Target, a bacterial methylated-DNA--protein-cysteine methyltransferase: MACARQLKEYFDGTRRHFDLPLGPRGTEFQLRVWEALTQIPYGQTRSYRDIALAIGKPTAVRAVGAANGRNPLPIVVPCHRVIGSDGSLTGFAGGLEAKTRLLQLEGSLI

Starting design, a 68-residue minibinder: MMEKLLKEFKSFVKKKDYKGVMKVLQRAMVAFLDLVANGTITDKDYEDFMEILLLYAEFLAKHPEYNQ

Modelled complex:
């Protein structure tokens, strides 16, 4: 069930967490990555390496990036909050411009 | 304005054109953010954009070959 109201509240600045019944389908690895994304607080970022460590697969950094880019629910599952260790903004399905603007909205990128 | 992008998105989903789906998703995100930034966004625009996101999720689930 989609909730356009929660999306409006996110962009109004009155919501920082989505309360939606999510059930994305994917491989077990993808599901573990996407679940880890949901734990990144609004206004914070993580590196792809941080996510690889969080799911117990520290050598899988590139695979984490691929899974991040295949997140089926961008914004709601916050794949925009994961960035490269060098600050690169690759791996977001919505494209670089949208990722930049979402990070700026959250105050995690100046 | 999002209604036009939603129709285009549905067209590429129906054709199973993954590259087209991805390009429209990216265009829809930028257009949506522009509407937010310039203050012209409507409740309908939020609903249409949310529908694009849900259709994208369904498309990826239905076509796991695009999900490697």
């Amino acid at each position: 069930m989609a909730c356009a109201r929660q999306l409006k509240e996110y962009f109004d600045g009155t919501r920082r967490h989505f309360d939606l019944p999510l059930g994305p389908r994917g491989t077990e690895f993808q599901l573990r990555v996407w679940e880890a994304l949901t734990q990144i607080p609004y206004g914070q970022t993580r590196s792809y390496r941080d996510i690889a460590l969080a799911i117990g697969k520290p050598t899988a950094v590139r695979a984490v990036g691929a899974a991040n880019g295949r997140n089926p629910l961008p914004i709601v599952v916050p794949c925009h909050r994961v960035i490269g260790s060098d600050g690169s903004l690759t791996g977001f399905a919505g494209g670089l411009e949208a990722k930049t603007r979402l990070l700026q909205l959250e105050g995690s990128l100046i | 304005m999002m209604e036009k992008l939603l129709k285009e998105f549905k067209s590429f989903v129906k054709k199973k054109d993954y590259k087209g789906v991805m390009k429209v998703l990216q265009r829809a995100m930028v257009a949506f953010l522009d509407l937010v930034a310039n203050g012209t966004i409507t409740d309908k625009d939020y609903e249409d954009f949310m529908e694009i996101l849900l259709l994208y999720a369904e498309f990826l689930a239905k076509h796991p070959e695009y999900n490697q």

The site is a largely nonpolar surface, built from the target's N-terminal helix (Ala4, Leu7, Phe11), the loop containing Pro72 to Ile75, and the loop from Phe92 to Gly95 with the helix that follows it. The binder lays its second and third helices across this surface, with salt bridges from its Asp34 and Asp43 to the target's Arg101 and Lys8. Its C-terminal tail reaches the target's Arg70. All structures and effects on binding here come from computational prediction, not from measurement.

The first variant, asparagine 67 to isoleucine, leaves predicted binding about the same. Both side chains lie against the target's Arg70, and with isoleucine the tail's backbone also hydrogen bonds to the target's Gln30 and Arg70. Those bonds bring no evident gain, so the starting design stays.

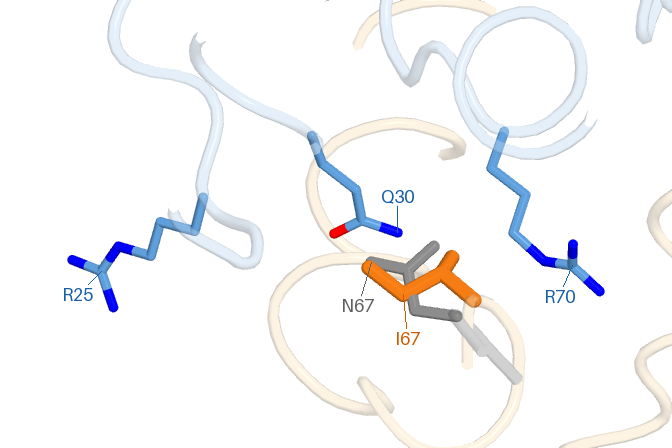
Asparagine 67 to isoleucine near the target's Arg25, Gln30 and Arg70, with the old side chain gray, the new one orange and target residues blue. In every panel, a dashed line is a polar contact in that particular model; the text goes by what most predictions agree on, which may be fewer bonds.

Changing phenylalanine 32 to histidine, in the second helix, has no clear effect on predicted binding. The smaller, more polar ring keeps the contact with the target's Phe11 but loses Leu7, which suggests that this position need not reach that far.

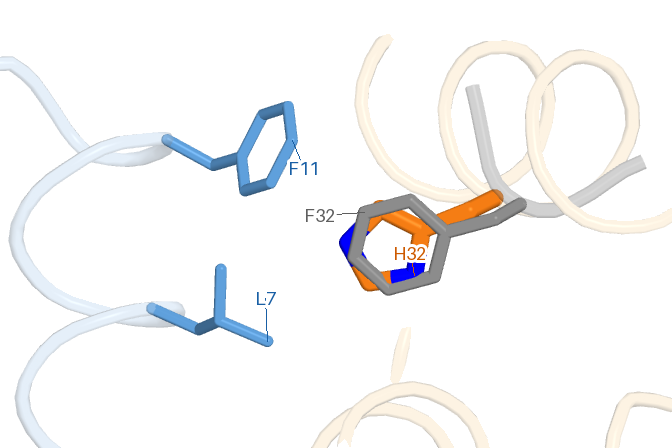
Phenylalanine 32 to histidine, with the target's Leu7 and Phe11.

With leucine 35 to isoleucine, predicted binding is essentially unchanged. Neither residue makes steady contact with the target from this spot on the second helix. The binder's Phe32 again comes away from the target's Leu7 at no apparent cost.

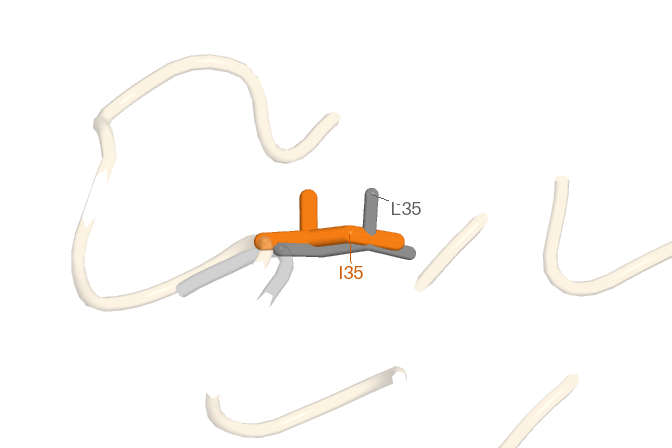
Leucine 35 to isoleucine, with no target residue close enough to draw.

Glutamate 47 to aspartate, in the third helix, makes little difference to predicted binding. Glutamate only grazes the target's Ala4, and aspartate only grazes Met1 and Ala4. The charge is conserved, and there is little contact to lose.

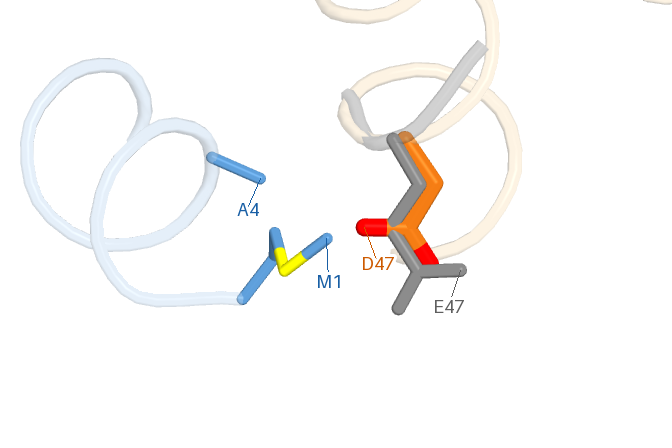
Glutamate 47 to aspartate beside the target's Met1 and Ala4.

Alanine 57 to valine, further along the third helix, is predicted to weaken binding. Valine touches the same target residues as alanine, Pro72 and Leu73, while the binder's Met29 and Tyr56 both lose Pro74. Valine branches right next to the backbone, so it may crowd this loop without reaching any new surface. Alanine stays.

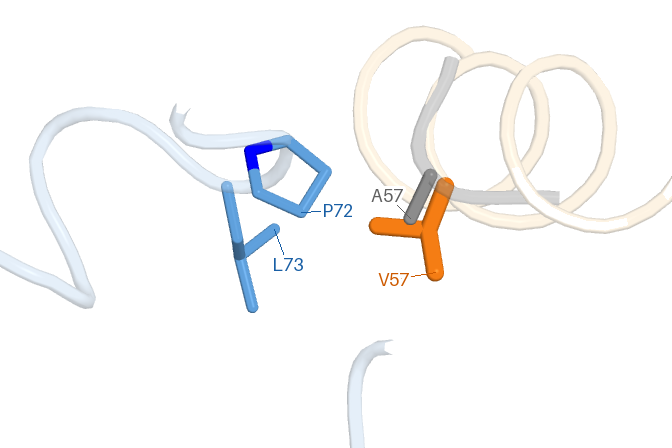
Alanine 57 to valine against the target's Pro72 and Leu73.

Methionine 50 to alanine is predicted to strengthen binding. From its place on the third helix, methionine contacts only the target's Ala4, whereas alanine sits against Met1, Cys3 and Ala4. The binder's Leu53 also gains the target's Leu7 as Phe32 gives it up. A smaller residue making wider contact suggests that methionine was holding the two helices apart. This variant becomes the best design so far.

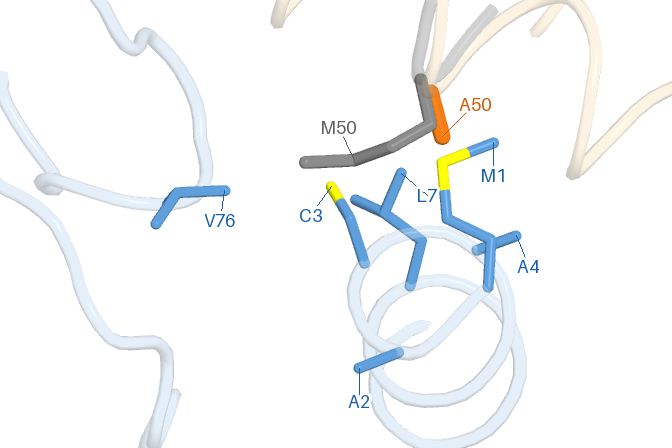
Methionine 50 to alanine, with the target's Met1, Ala2, Cys3, Ala4, Leu7 and Val76.

On that background, alanine 57 to leucine gives stronger predicted binding. Leucine keeps the target's Pro72 and trades Leu73 for Leu22 and Pro24. The binder's Leu54 also picks up the target's Leu22, and its Asn67 gains hydrogen bonds to Gln30 and Arg70, although its Met29 loses Pro74. Leucine is longer than valine and branches further out, which probably lets it bridge the nonpolar faces of two target loops. The best design so far now carries Ala50 and Leu57.

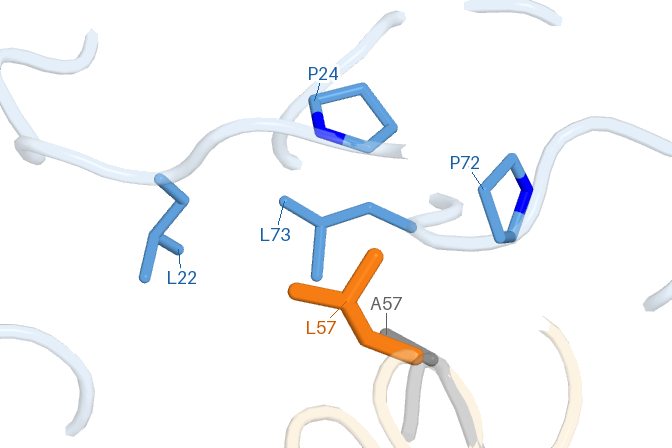
Alanine 57 to leucine among the target's Leu22, Pro24, Pro72 and Leu73.

Asparagine 67 to isoleucine, tried in this new setting, leaves predicted binding level. Isoleucine cannot make the amide's hydrogen bond to the backbone of the target's Arg70, and the binder's Gln68 loses its bond to that residue too. New contact with the target's Trp34 may compensate. Asparagine is retained.

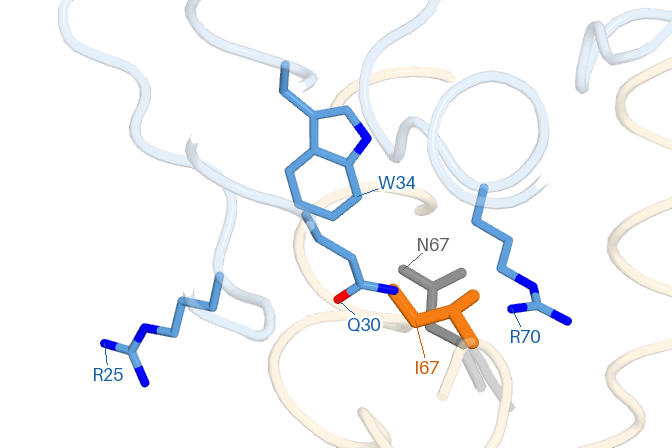
Asparagine 67 to isoleucine, with the target's Arg25, Gln30, Trp34 and Arg70.

Predicted binding hardly moves with alanine 61 to asparagine, late in the third helix. Alanine simply rests on the target's Arg25. Asparagine adds Pro24 and hydrogen bonds to the backbone of Gly23 and Arg25, and the binder's Leu57 picks up the target's Leu73. An amide gives up bonds to water to make such contacts, which may be why they yield no net benefit.

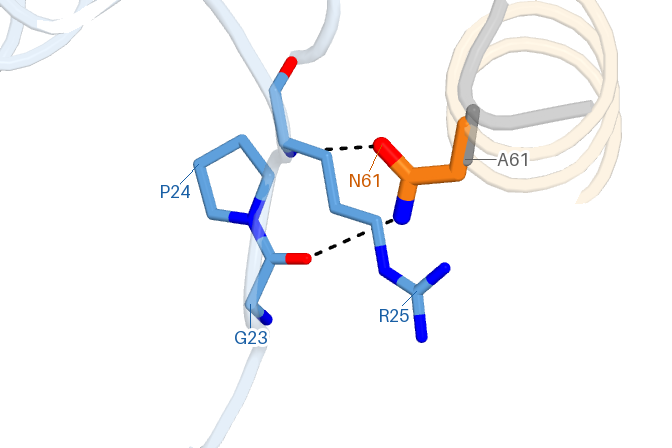
Alanine 61 to asparagine beside the target's Gly23, Pro24 and Arg25.

Glutamate 51 to alanine is predicted to be roughly neutral. Either residue only brushes the target's Met1, so unlike its neighbor at 50, this third-helix position seems too peripheral for trimming to matter.

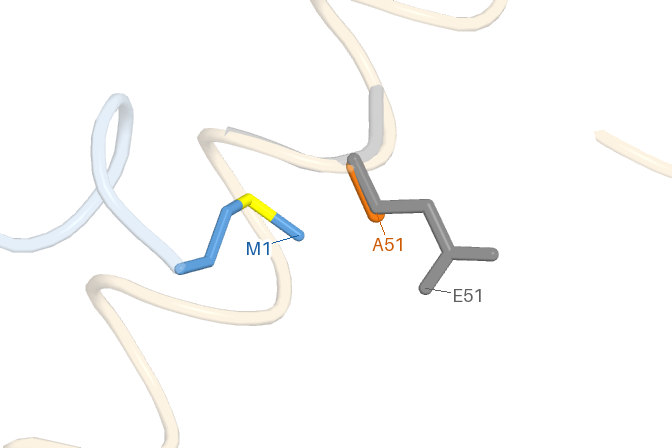
Glutamate 51 to alanine near the target's Met1.

For leucine 57 to phenylalanine, predicted binding is comparable to that of the best design so far. The ring keeps leucine's target partners and adds Gly23 and Leu73, and the binder's Met29 regains Pro74. However, the binder's Leu54 loses the target's Leu22 and its Ala61 loses Arg25. The extra bulk seems to redistribute the packing without improving it, and leucine stays.

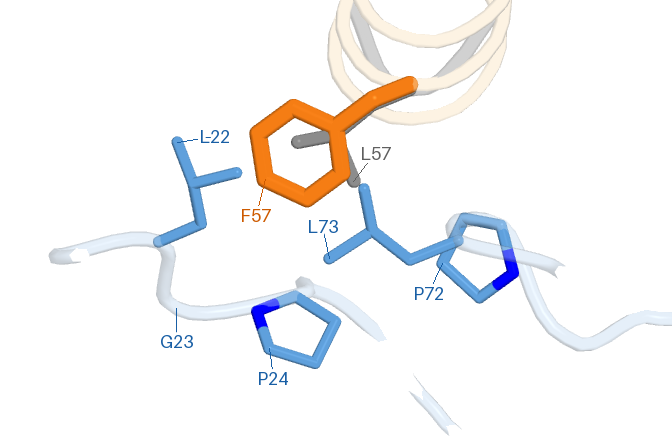
Leucine 57 to phenylalanine, with the target's Leu22, Gly23, Pro24, Pro72 and Leu73.

Glutamine 26 to leucine, in the second helix, produces no appreciable change in predicted binding. Glutamine hydrogen bonds to the backbone of the target's Ala93 and lies along Gly94 and Gly95, which leucine scarcely reaches. The binder's Met22, Leu33 and Leu53 also lose interactions with the target's Ala93, Arg101 and Leu7, respectively. The contacts do not explain why these losses are tolerated.

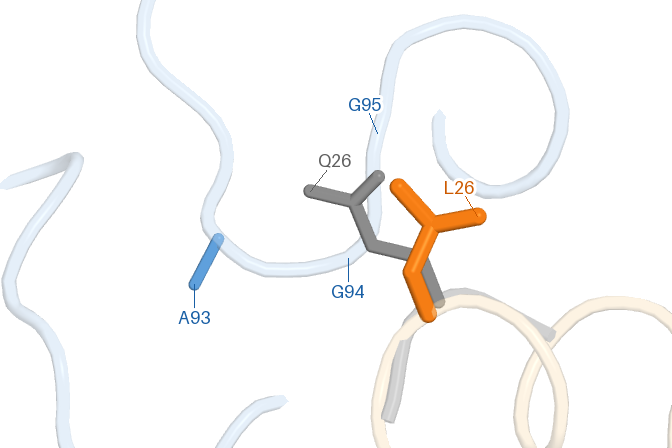
Glutamine 26 to leucine next to the target's Ala93, Gly94 and Gly95.

Tyrosine 46 to glutamine makes predicted binding much weaker. Tyrosine spreads from the third helix over the target's Leu7, Lys8 and Phe11, and glutamine keeps only Lys8. The salt bridge from the binder's Asp43 to that lysine also goes, as does the hydrogen bond from its Asn67 to Arg70. Modest gains by the binder's Met29 and Leu57 do not compensate. The ring probably both covers a hydrophobic patch and steadies the lysine, jobs a flexible amide does poorly.

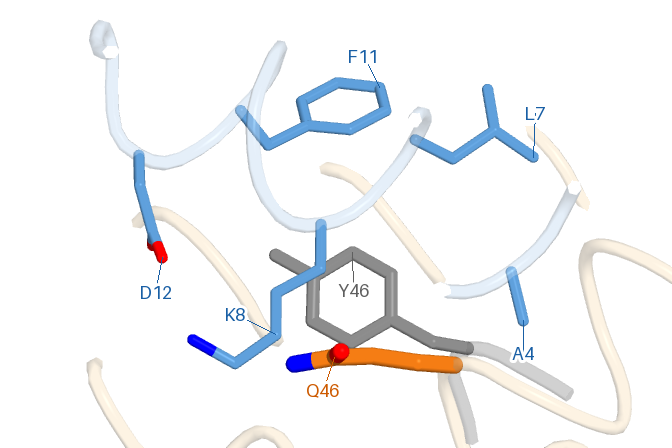
Tyrosine 46 to glutamine, with the target's Ala4, Leu7, Lys8, Phe11 and Asp12.

Leucine 54 to isoleucine leaves predicted binding much as it was. This third-helix residue shifts from the target's Cys3 and Leu22 to Met1, so a nonpolar side chain of the same size appears acceptable even with different partners.

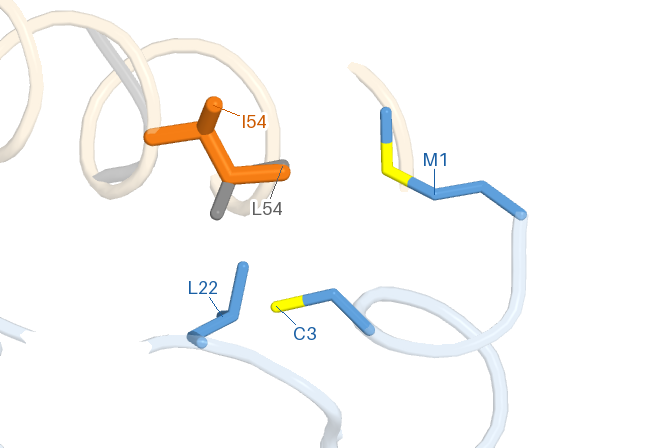
Leucine 54 to isoleucine near the target's Met1, Cys3 and Leu22.

Predicted binding is weaker with leucine 57 to tryptophan. The indole adds the target's Gly23 and Leu73 and hydrogen bonds to the Gly23 backbone, and the binder's Met29 regains Pro74. But the indole loses Pro24, and the binder's Asn67 loses its side-chain hydrogen bond and packing with the target's Arg70. Since phenylalanine is tolerated, tryptophan may just exceed the available room. Leucine is kept.

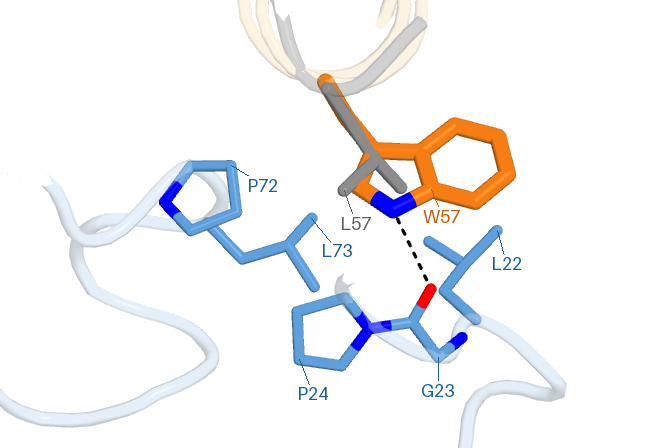
Leucine 57 to tryptophan among the target's Leu22, Gly23, Pro24, Pro72 and Leu73.

Alanine 50 to methionine, which restores the starting residue, is predicted to weaken binding greatly. Methionine trades the target's Met1 for Leu7, and the binder's Leu53, Leu54 and Leu57 lose the target's Leu7, Cys3 and Leu22, respectively, though Leu57 gains Leu73. This fits the idea of a long side chain propping the third helix away from the target. It also suggests that Leu57 needs the small residue at 50 to pay off.

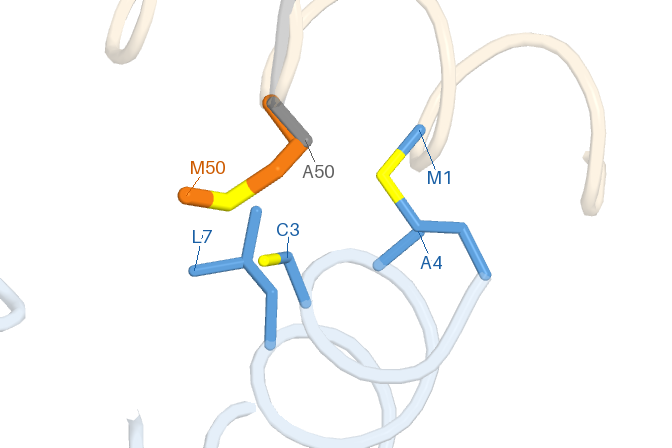
Alanine 50 to methionine against the target's Met1, Cys3, Ala4 and Leu7.

Leucine 54 to phenylalanine yields weaker predicted binding. The ring keeps the target's Cys3 and Leu22 and adds Met1, but the binder's Leu53 loses Leu7, its Leu57 loses Leu22, and its Asn67 loses the hydrogen bond to Arg70. With isoleucine tolerated here, the likely problem is bulk that displaces neighboring residues.

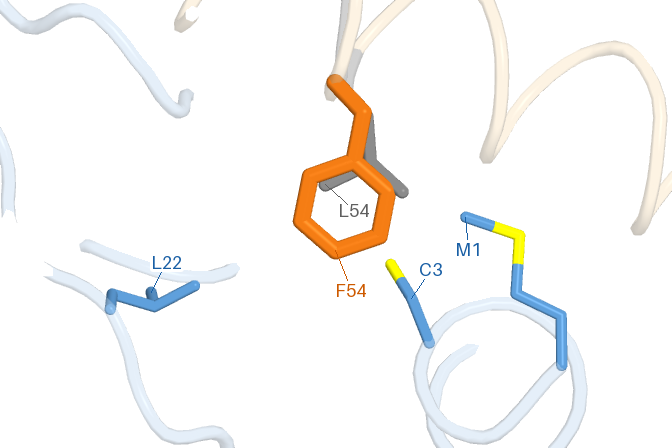
Leucine 54 to phenylalanine, with the target's Met1, Cys3 and Leu22.

Glutamine 68 to glutamate, at the binder's C-terminus, is predicted to weaken binding. The backbone hydrogen bond to the target's Arg70 persists, but the new charge forms no salt bridge, and the binder's Asn67 loses its hydrogen bond and packing with that arginine. A shifted tail may be responsible, though the contacts do not show why it would move.

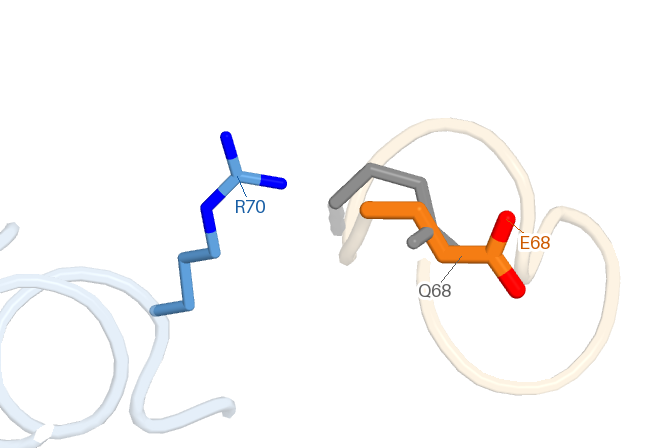
Glutamine 68 to glutamate beside the target's Arg70.

The best design overall carries just two substitutions, methionine 50 to alanine and alanine 57 to leucine. Its predicted binding is much stronger than the starting design's, and its interface is modelled with confidence.

Final design: MMEKLLKEFKSFVKKKDYKGVMKVLQRAMVAFLDLVANGTITDKDYEDFAEILLLYLEFLAKHPEYNQ

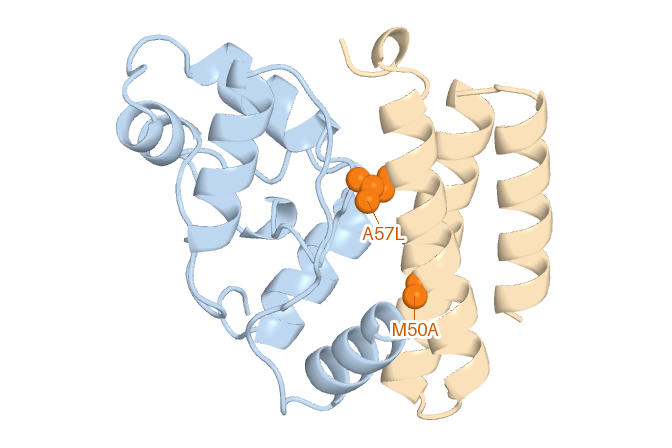
The final complex, with the target pale blue, the binder pale orange and the side chains that differ from the start as orange spheres.

For this target, the predictions favor a third helix that sits close, with side chains sized to each spot. That means tyrosine at binder position 46 to cover the target's Leu7, Lys8 and Phe11, and a small residue, alanine, at 50 against the target's N-terminal helix. Position 54 suits a medium aliphatic residue, and 57 suits leucine or phenylalanine spanning the target's Leu22, Pro24 and Pro72. The binder's Met29, Leu33 and Phe49 and the salt bridges from its Asp34 and Asp43 also remain in the modelled interface, but none is tested by substitution.

Binder positions 26, 32, 35, 47, 51, 61 and 67 tolerate the changes tried, and extra hydrogen bonds at the rim do not in themselves improve predicted binding. The predictions argue most strongly against replacing the ring at 46 with glutamine or putting methionine at 50. They also disfavor phenylalanine at 54, tryptophan at 57, glutamate at 68 and, at least alongside Met50, valine at 57.